Student: What surface does this nanobody cover on its target, a helix-turn-helix domain-containing protein from Aeromonas?

Tutor: It covers one face of a helix, along with neighbouring strands and the loop joining them. All structures and binding outcomes here come from computation rather than measurement.

Student: Here is the target: MINAFEIDNNQAENIINIEEGYLTDVKAKEIKPAKLSETVSAFANSGGGDIYLGIEEDSRTGLRRWNGYADQEAANDVIHVLFNAHPFGNHLTFEFLSCENETGYVLHIIVKKLSTLLNLQKEKYL

And the starting binder: QVQLVESGGGLVQPGRSLRLSCAASGYTYTNYNAAWYRQAPGKQRELVASISGRGKIYYADSVKGRFTISRDNGKNTVYLQMNSLKPEDTAVYYCNVRYKDYWGQGTQVTVSS

Backbone model:
């Protein structure tokens, strides 16, 4: 079940300018699913975290842009790949974010830490 | 709608300085990114300087040490201080905000003896 939220300009600005770190990352929507799976796995094996898919960054200049999916269905392939990724697929929550002055939907991926492995086998979907 | 107005261009001798300004309107909040590009006749537009929403500053190698980008969020204005100008700096200078989303019409800078 994937909820969609409309956020205001200040919230969008905070996401675009979010400090990347151990528990937070931003990625362009064109990221290859295998590369994204590496990031998700790293977050799941450490402290969990948040990934925002649809934020472009020029690595040389640090300039960022919200450039989201045209519609929610455009993210289906990446969601499918991640949801079926063993063992962390059941530890992912997805949310769509939109803003009036920004293009398309950013996919917010919430990664739960795997260190609670005793609960893994009870979950089928999140 | 967003409007950008550049000013401060002109004809100057080599070694002199100019300060370009870019005033933005149509926003109700500060810009995330701001940049100055330039385009000389027959050449592609190139990035000269930028300041990201997180405050990271970039300069092209050709202007590093001579040019300084800054902004005043209270005035919704971005500046480019251009010192030690060279004939090679002759170009139309364009203000850009939100990473290529909005462009000004440009201001001519001509450096000639």

Numbering runs sequentially along each chain, without an antibody scheme. I'll begin with binder tyrosine 58 to serine. The CDR2 tyrosine rests against target Arg60 and Thr61. Does this variant lose affinity?

Tutor: Yes, affinity is predicted to fall. Serine keeps target Thr61 but loses Arg60, probably for lack of reach, although binder Ser52 picks up target Gly62. The parent sequence, meaning the best design so far, stays unchanged.

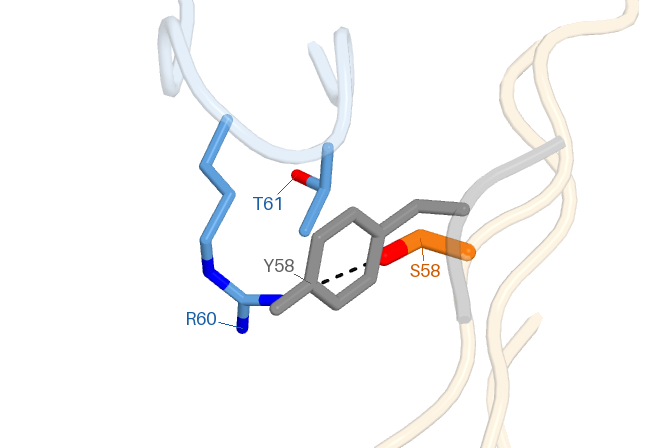
Binder tyrosine 58 to serine, with the old side chain gray, the new one orange, and target Arg60 and Thr61 blue. In every panel, a dashed line is a polar contact in that particular model; the text counts only contacts that most of the models share.

Student: Binder Lys56 lies against target Thr61. Does lysine 56 to leucine improve binding?

Tutor: No, predicted binding stays about the same, so lysine remains. Leucine only grazes target Thr61 and Gly62, suggesting that the lysine's packing contributes little here.

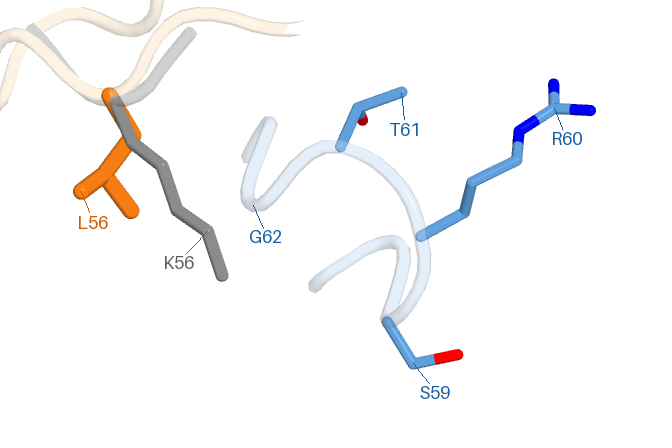
Lysine 56 to leucine, beside target Ser59 through Gly62.

Student: In CDR1, Tyr32 contacts target Glu13 and Ile16. How does tyrosine 32 to arginine change affinity?

Tutor: The prediction leaves it roughly unchanged, and the edit is dropped. Arginine hydrogen-bonds to target Asn10 and touches Glu13 and Asn17. Binder Lys56 gains hydrogen bonds to the target loop, while binder Arg54 loses target Asn17, so the changes may cancel.

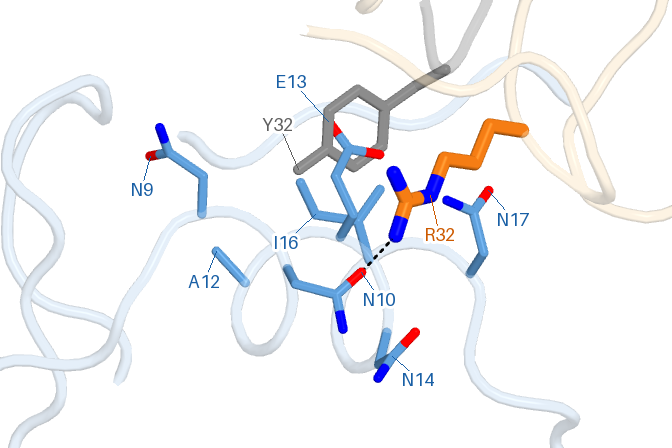
Tyrosine 32 to arginine, near target Asn10, Glu13, Ile16 and Asn17.

Student: CDR2's Ser50 sits against target Leu63. What would you expect from serine 50 to aspartate?

Tutor: Expect much weaker binding. No reliable bound arrangement emerges, so new contacts are unknown. Burying a charge against leucine is plausibly costly.

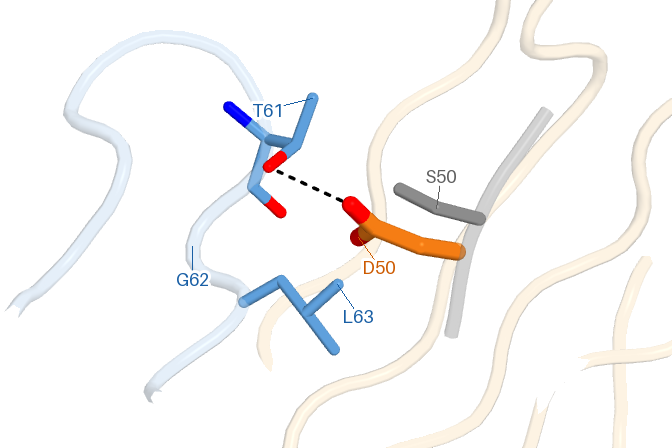
Serine 50 to aspartate, near target Thr61, Gly62 and Leu63.

Student: Take serine 50 to glutamate with arginine 54 to tyrosine. The serine meets target Leu63; the arginine forms a salt bridge with target Glu57 and touches Asn17 and the like-charged Arg64. Better binder, worse, or equivalent?

Tutor: A far worse binder is predicted, with no dependable placement. Glutamate may repeat aspartate's problem, but the two edits' effects can't be separated. Neither is kept.

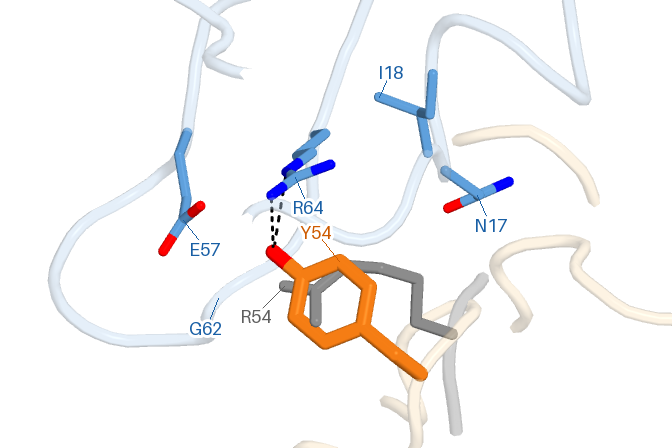
Arginine 54 to tyrosine, near target Asn17, Glu57 and Arg64.

Student: Binder Asn33 touches target Leu63 and hydrogen-bonds to Arg64's backbone, while CDR3's Tyr99 contacts target Asp58, Leu63 and Arg65. Tell me what asparagine 33 to glutamine plus tyrosine 99 to tryptophan does to affinity.

Tutor: It raises predicted affinity, and both edits enter the parent sequence. Glutamine keeps asparagine's contacts, while tryptophan has no stable partner. Binder Lys56 gains hydrogen bonds to the backbone of target Ser59 and Arg60, binder Ser52 moves from target Leu63 to Gly62, and binder Arg54 loses target Asn17. The binder may be settling differently, but this variant alone credits neither edit.

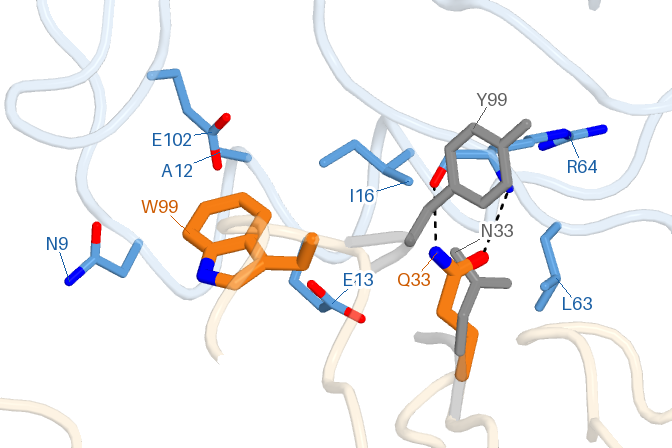
Tyrosine 99 to tryptophan and asparagine 33 to glutamine, with the old binder overlaid on the new pose, near target Glu13, Leu63 and Arg64.

Student: Binder Arg98 now only brushes target Arg64 and Arg65. Does the arginine 98 to glutamine variant lose affinity?

Tutor: No, it gains predicted affinity and becomes the parent sequence. Glutamine's contact is just as light, but the backbones of binder Thr30 and Asn31 now hydrogen-bond to target Glu13, and that of binder Trp99 to target Arg65. Removing a positive charge near two arginines probably eases repulsion.

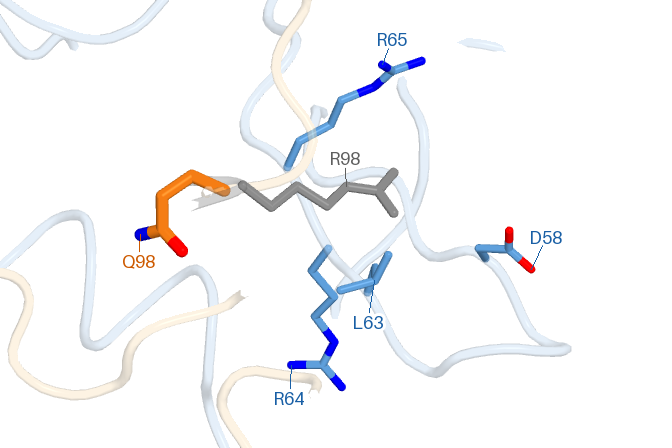
Arginine 98 to glutamine, beside target Arg64 and Arg65.

Student: Binder Asn31 holds target Glu13 through that backbone bond. Does asparagine 31 to tyrosine make it bind better?

Tutor: Yes, computed binding goes up, and the edit is carried forward. Tyrosine keeps the bond and lies against target Glu13, Asn14 and Asn17, while binder Tyr27 gains a hydrogen bond to target Asn101. The broad ring likely covers helix surface that asparagine leaves open.

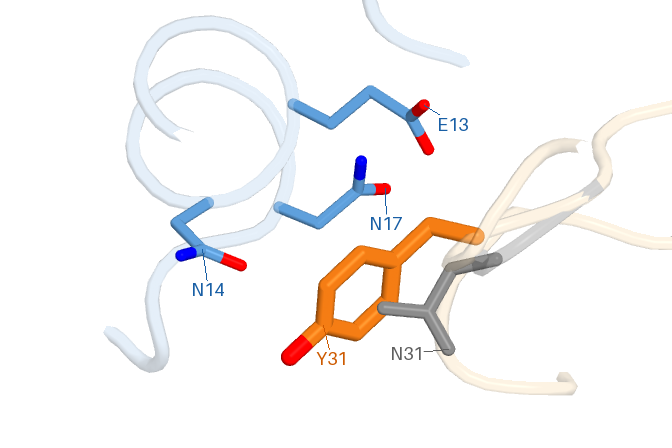
Asparagine 31 to tyrosine, beside target Glu13, Asn14 and Asn17.

Student: Binder Gln33 contacts target Leu63 and the Arg64 backbone. How does glutamine 33 to phenylalanine change affinity?

Tutor: It lowers predicted affinity sharply, leaving no convincing complex. Phenylalanine's side chain cannot make the hydrogen bond and may be too bulky here.

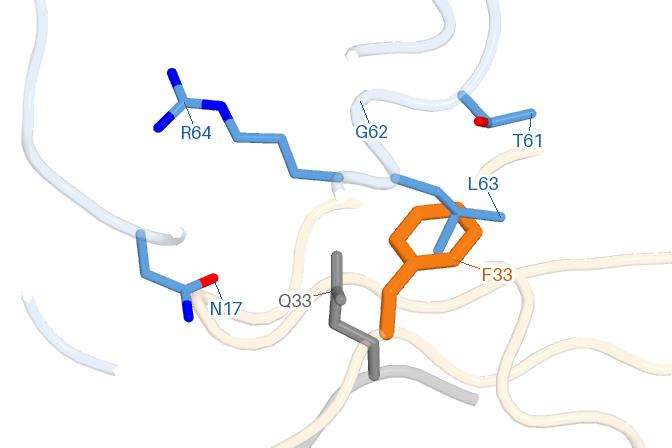
Glutamine 33 to phenylalanine, overlaid on the earlier design's pose, near target Leu63 and Arg64.

Student: What would you expect from tyrosine 31 to asparagine with aspartate 101 to serine? The tyrosine covers target Glu13, Asn14 and Asn17; the CDR3 aspartate has no lasting target contact.

Tutor: Expect far weaker binding. Asparagine merely skims target Asn17, serine finds no steady partner, and binder Tyr27 loses target Asn101. Losing the ring probably matters, given its earlier benefit, but the serine may contribute too.

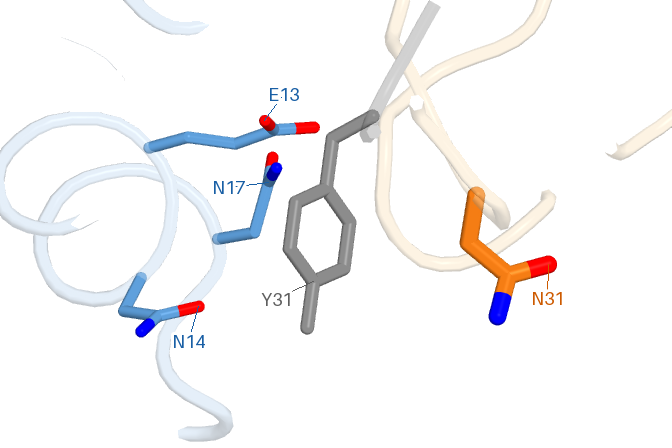
Tyrosine 31 to asparagine, beside target Glu13, Asn14 and Asn17.

Student: Evaluate glutamine 33 to asparagine, at the contact with target Leu63 and Arg64: better, worse, or equivalent?

Tutor: Far worse in the prediction, so glutamine stays. Asparagine makes the same local contacts, but binder Tyr27 loses target Asn101, and binder Tyr31 loses its packing against target Glu13 and Asn17, despite a new backbone bond to the latter. Glutamine's extra length may let the binder engage strand and helix together.

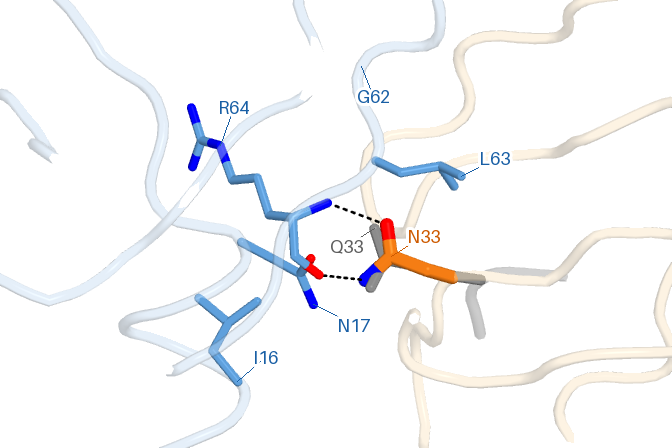
Glutamine 33 to asparagine, near target Asn17, Leu63 and Arg64.

Student: Binder Tyr58 still rests on target Arg60 and Thr61. Tell me what tyrosine 58 to glutamate does to affinity.

Tutor: It greatly lowers modelled affinity, and the binder's placement becomes uncertain. Although glutamate could pair with arginine, this site seems to prefer a ring's flat surface.

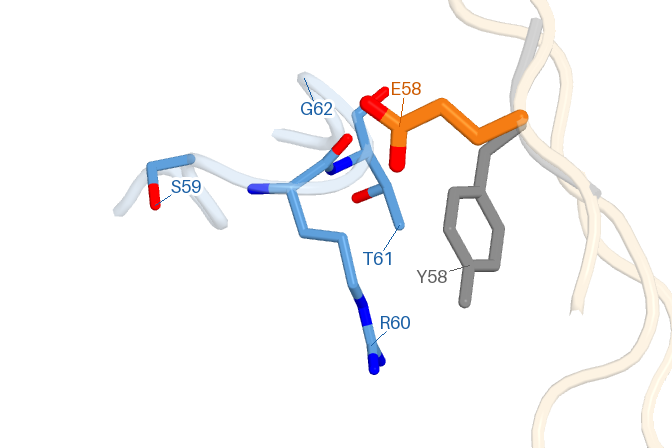
Tyrosine 58 to glutamate, overlaid on the earlier design's pose, near target Arg60 and Thr61.

Student: Binder Ser50 touches target Leu63. Does the serine 50 to leucine variant lose affinity?

Tutor: Yes, a large loss is predicted, with no trustworthy bound structure. Leucine is uncharged and should suit a greasy neighbour, so size may be the trouble.

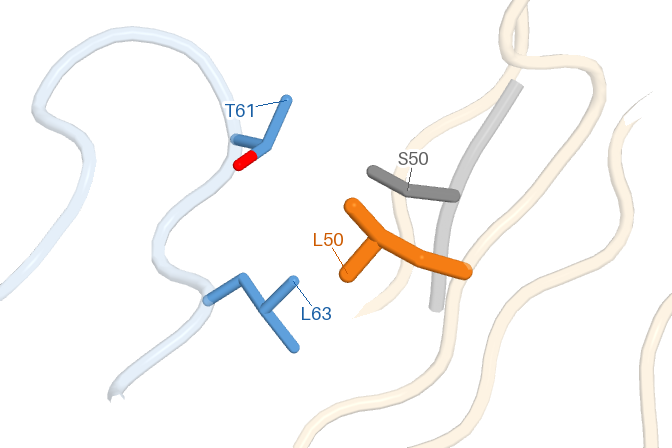
Serine 50 to leucine, beside target Thr61 and Leu63.

Student: Binder Tyr32 now has no consistent target contact. Does tyrosine 32 to proline improve binding?

Tutor: No, it is predicted to bind worse. Proline grazes target Glu13 and Asn17, while binder Tyr31 stops packing against them and binder Tyr27 loses target Asn101. Since arginine is tolerated here in the starting design, proline's rigid backbone may be distorting CDR1.

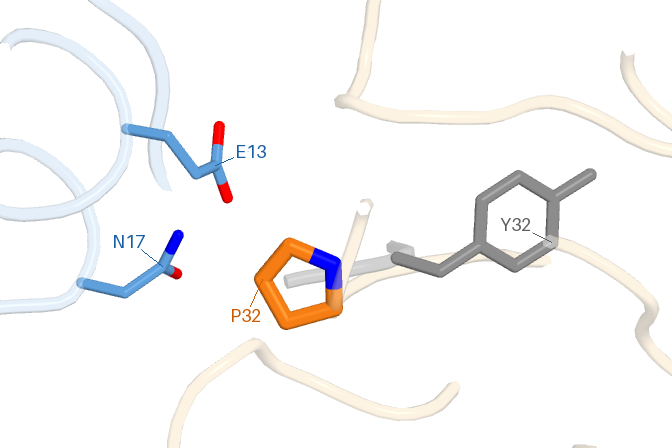
Tyrosine 32 to proline, near target Glu13 and Asn17.

Student: How does tyrosine 58 to phenylalanine, at the contact with target Arg60 and Thr61, change affinity?

Tutor: Predicted affinity is about unchanged, and the parent sequence keeps tyrosine. Phenylalanine preserves both contacts, though binder Tyr27 loses its bond to target Asn101. Alongside serine and glutamate, this suggests that the ring matters more than its hydroxyl.

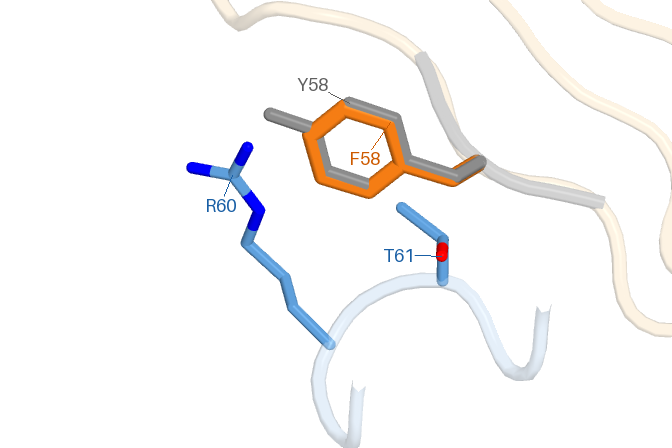
Tyrosine 58 to phenylalanine, beside target Arg60 and Thr61.

Student: Binder Gln98 lightly touches target Arg64 and Arg65. What would you expect from glutamine 98 to arginine?

Tutor: Expect weaker binding. Arginine forms salt bridges with target Glu13 and Glu102, bonds to Asn9's backbone and touches Ile16. However, binder Tyr29 and Thr30 lose target Glu13, and binder Tyr27 loses target Asn101. Rearranging CDR1 may cost more than the salt bridges repay.

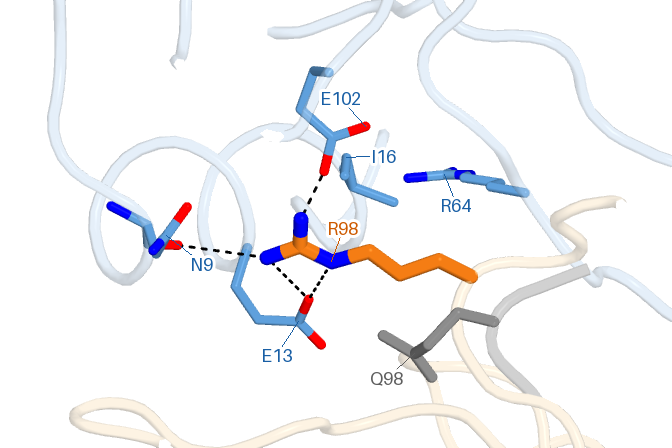
Glutamine 98 to arginine, near target Asn9, Glu13, Ile16 and Glu102.

Student: Evaluate serine 50 to methionine, where serine meets target Leu63: better, worse, or equivalent?

Tutor: A much worse binder is predicted, without a credible binding position. Even a flexible side chain seems not to fit, and crowding would account for every replacement tried here.

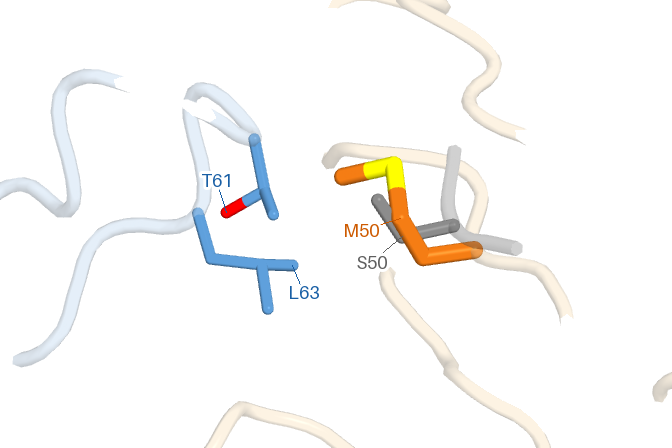
Serine 50 to methionine, beside target Thr61 and Leu63.

Student: Which design comes out best overall?

Tutor: The one carrying Tyr31, Gln33, Gln98 and Trp99. It is predicted to bind far better than the start, with a confidently modelled interface. Its sequence is: QVQLVESGGGLVQPGRSLRLSCAASGYTYTYYQAAWYRQAPGKQRELVASISGRGKIYYADSVKGRFTISRDNGKNTVYLQMNSLKPEDTAVYYCNVQWKDYWGQGTQVTVSS

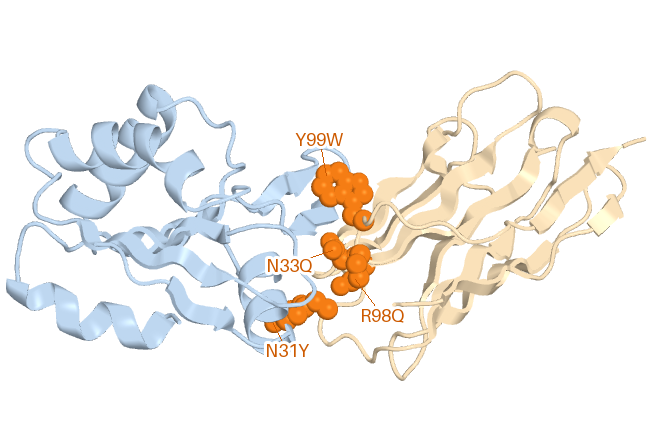
The whole final complex, with the target pale blue, the binder pale orange, and side chains that differ from the start as orange spheres.

Student: So what does this target want from a binder?

Tutor: Along the target helix, the predictions favor tyrosine at binder position 31, with CDR1 backbone bonds to target Glu13. Beside target Leu63, they favor a small serine at 50 and glutamine at 33, which reaches the target's Arg64 backbone. Against target Arg60 and Thr61, they favor an aromatic ring at 58.

In CDR3, they prefer neutral glutamine to arginine at 98. In the final complex, binder Trp99 spreads across target Glu56 to Asp58 and Leu63 to Arg65, although no variant isolates its benefit. Positions 32 and 56 appear more forgiving.

The predictions argue against larger or acidic side chains at 50, phenylalanine or asparagine at 33, proline at 32, and giving up the ring at 31 or 58.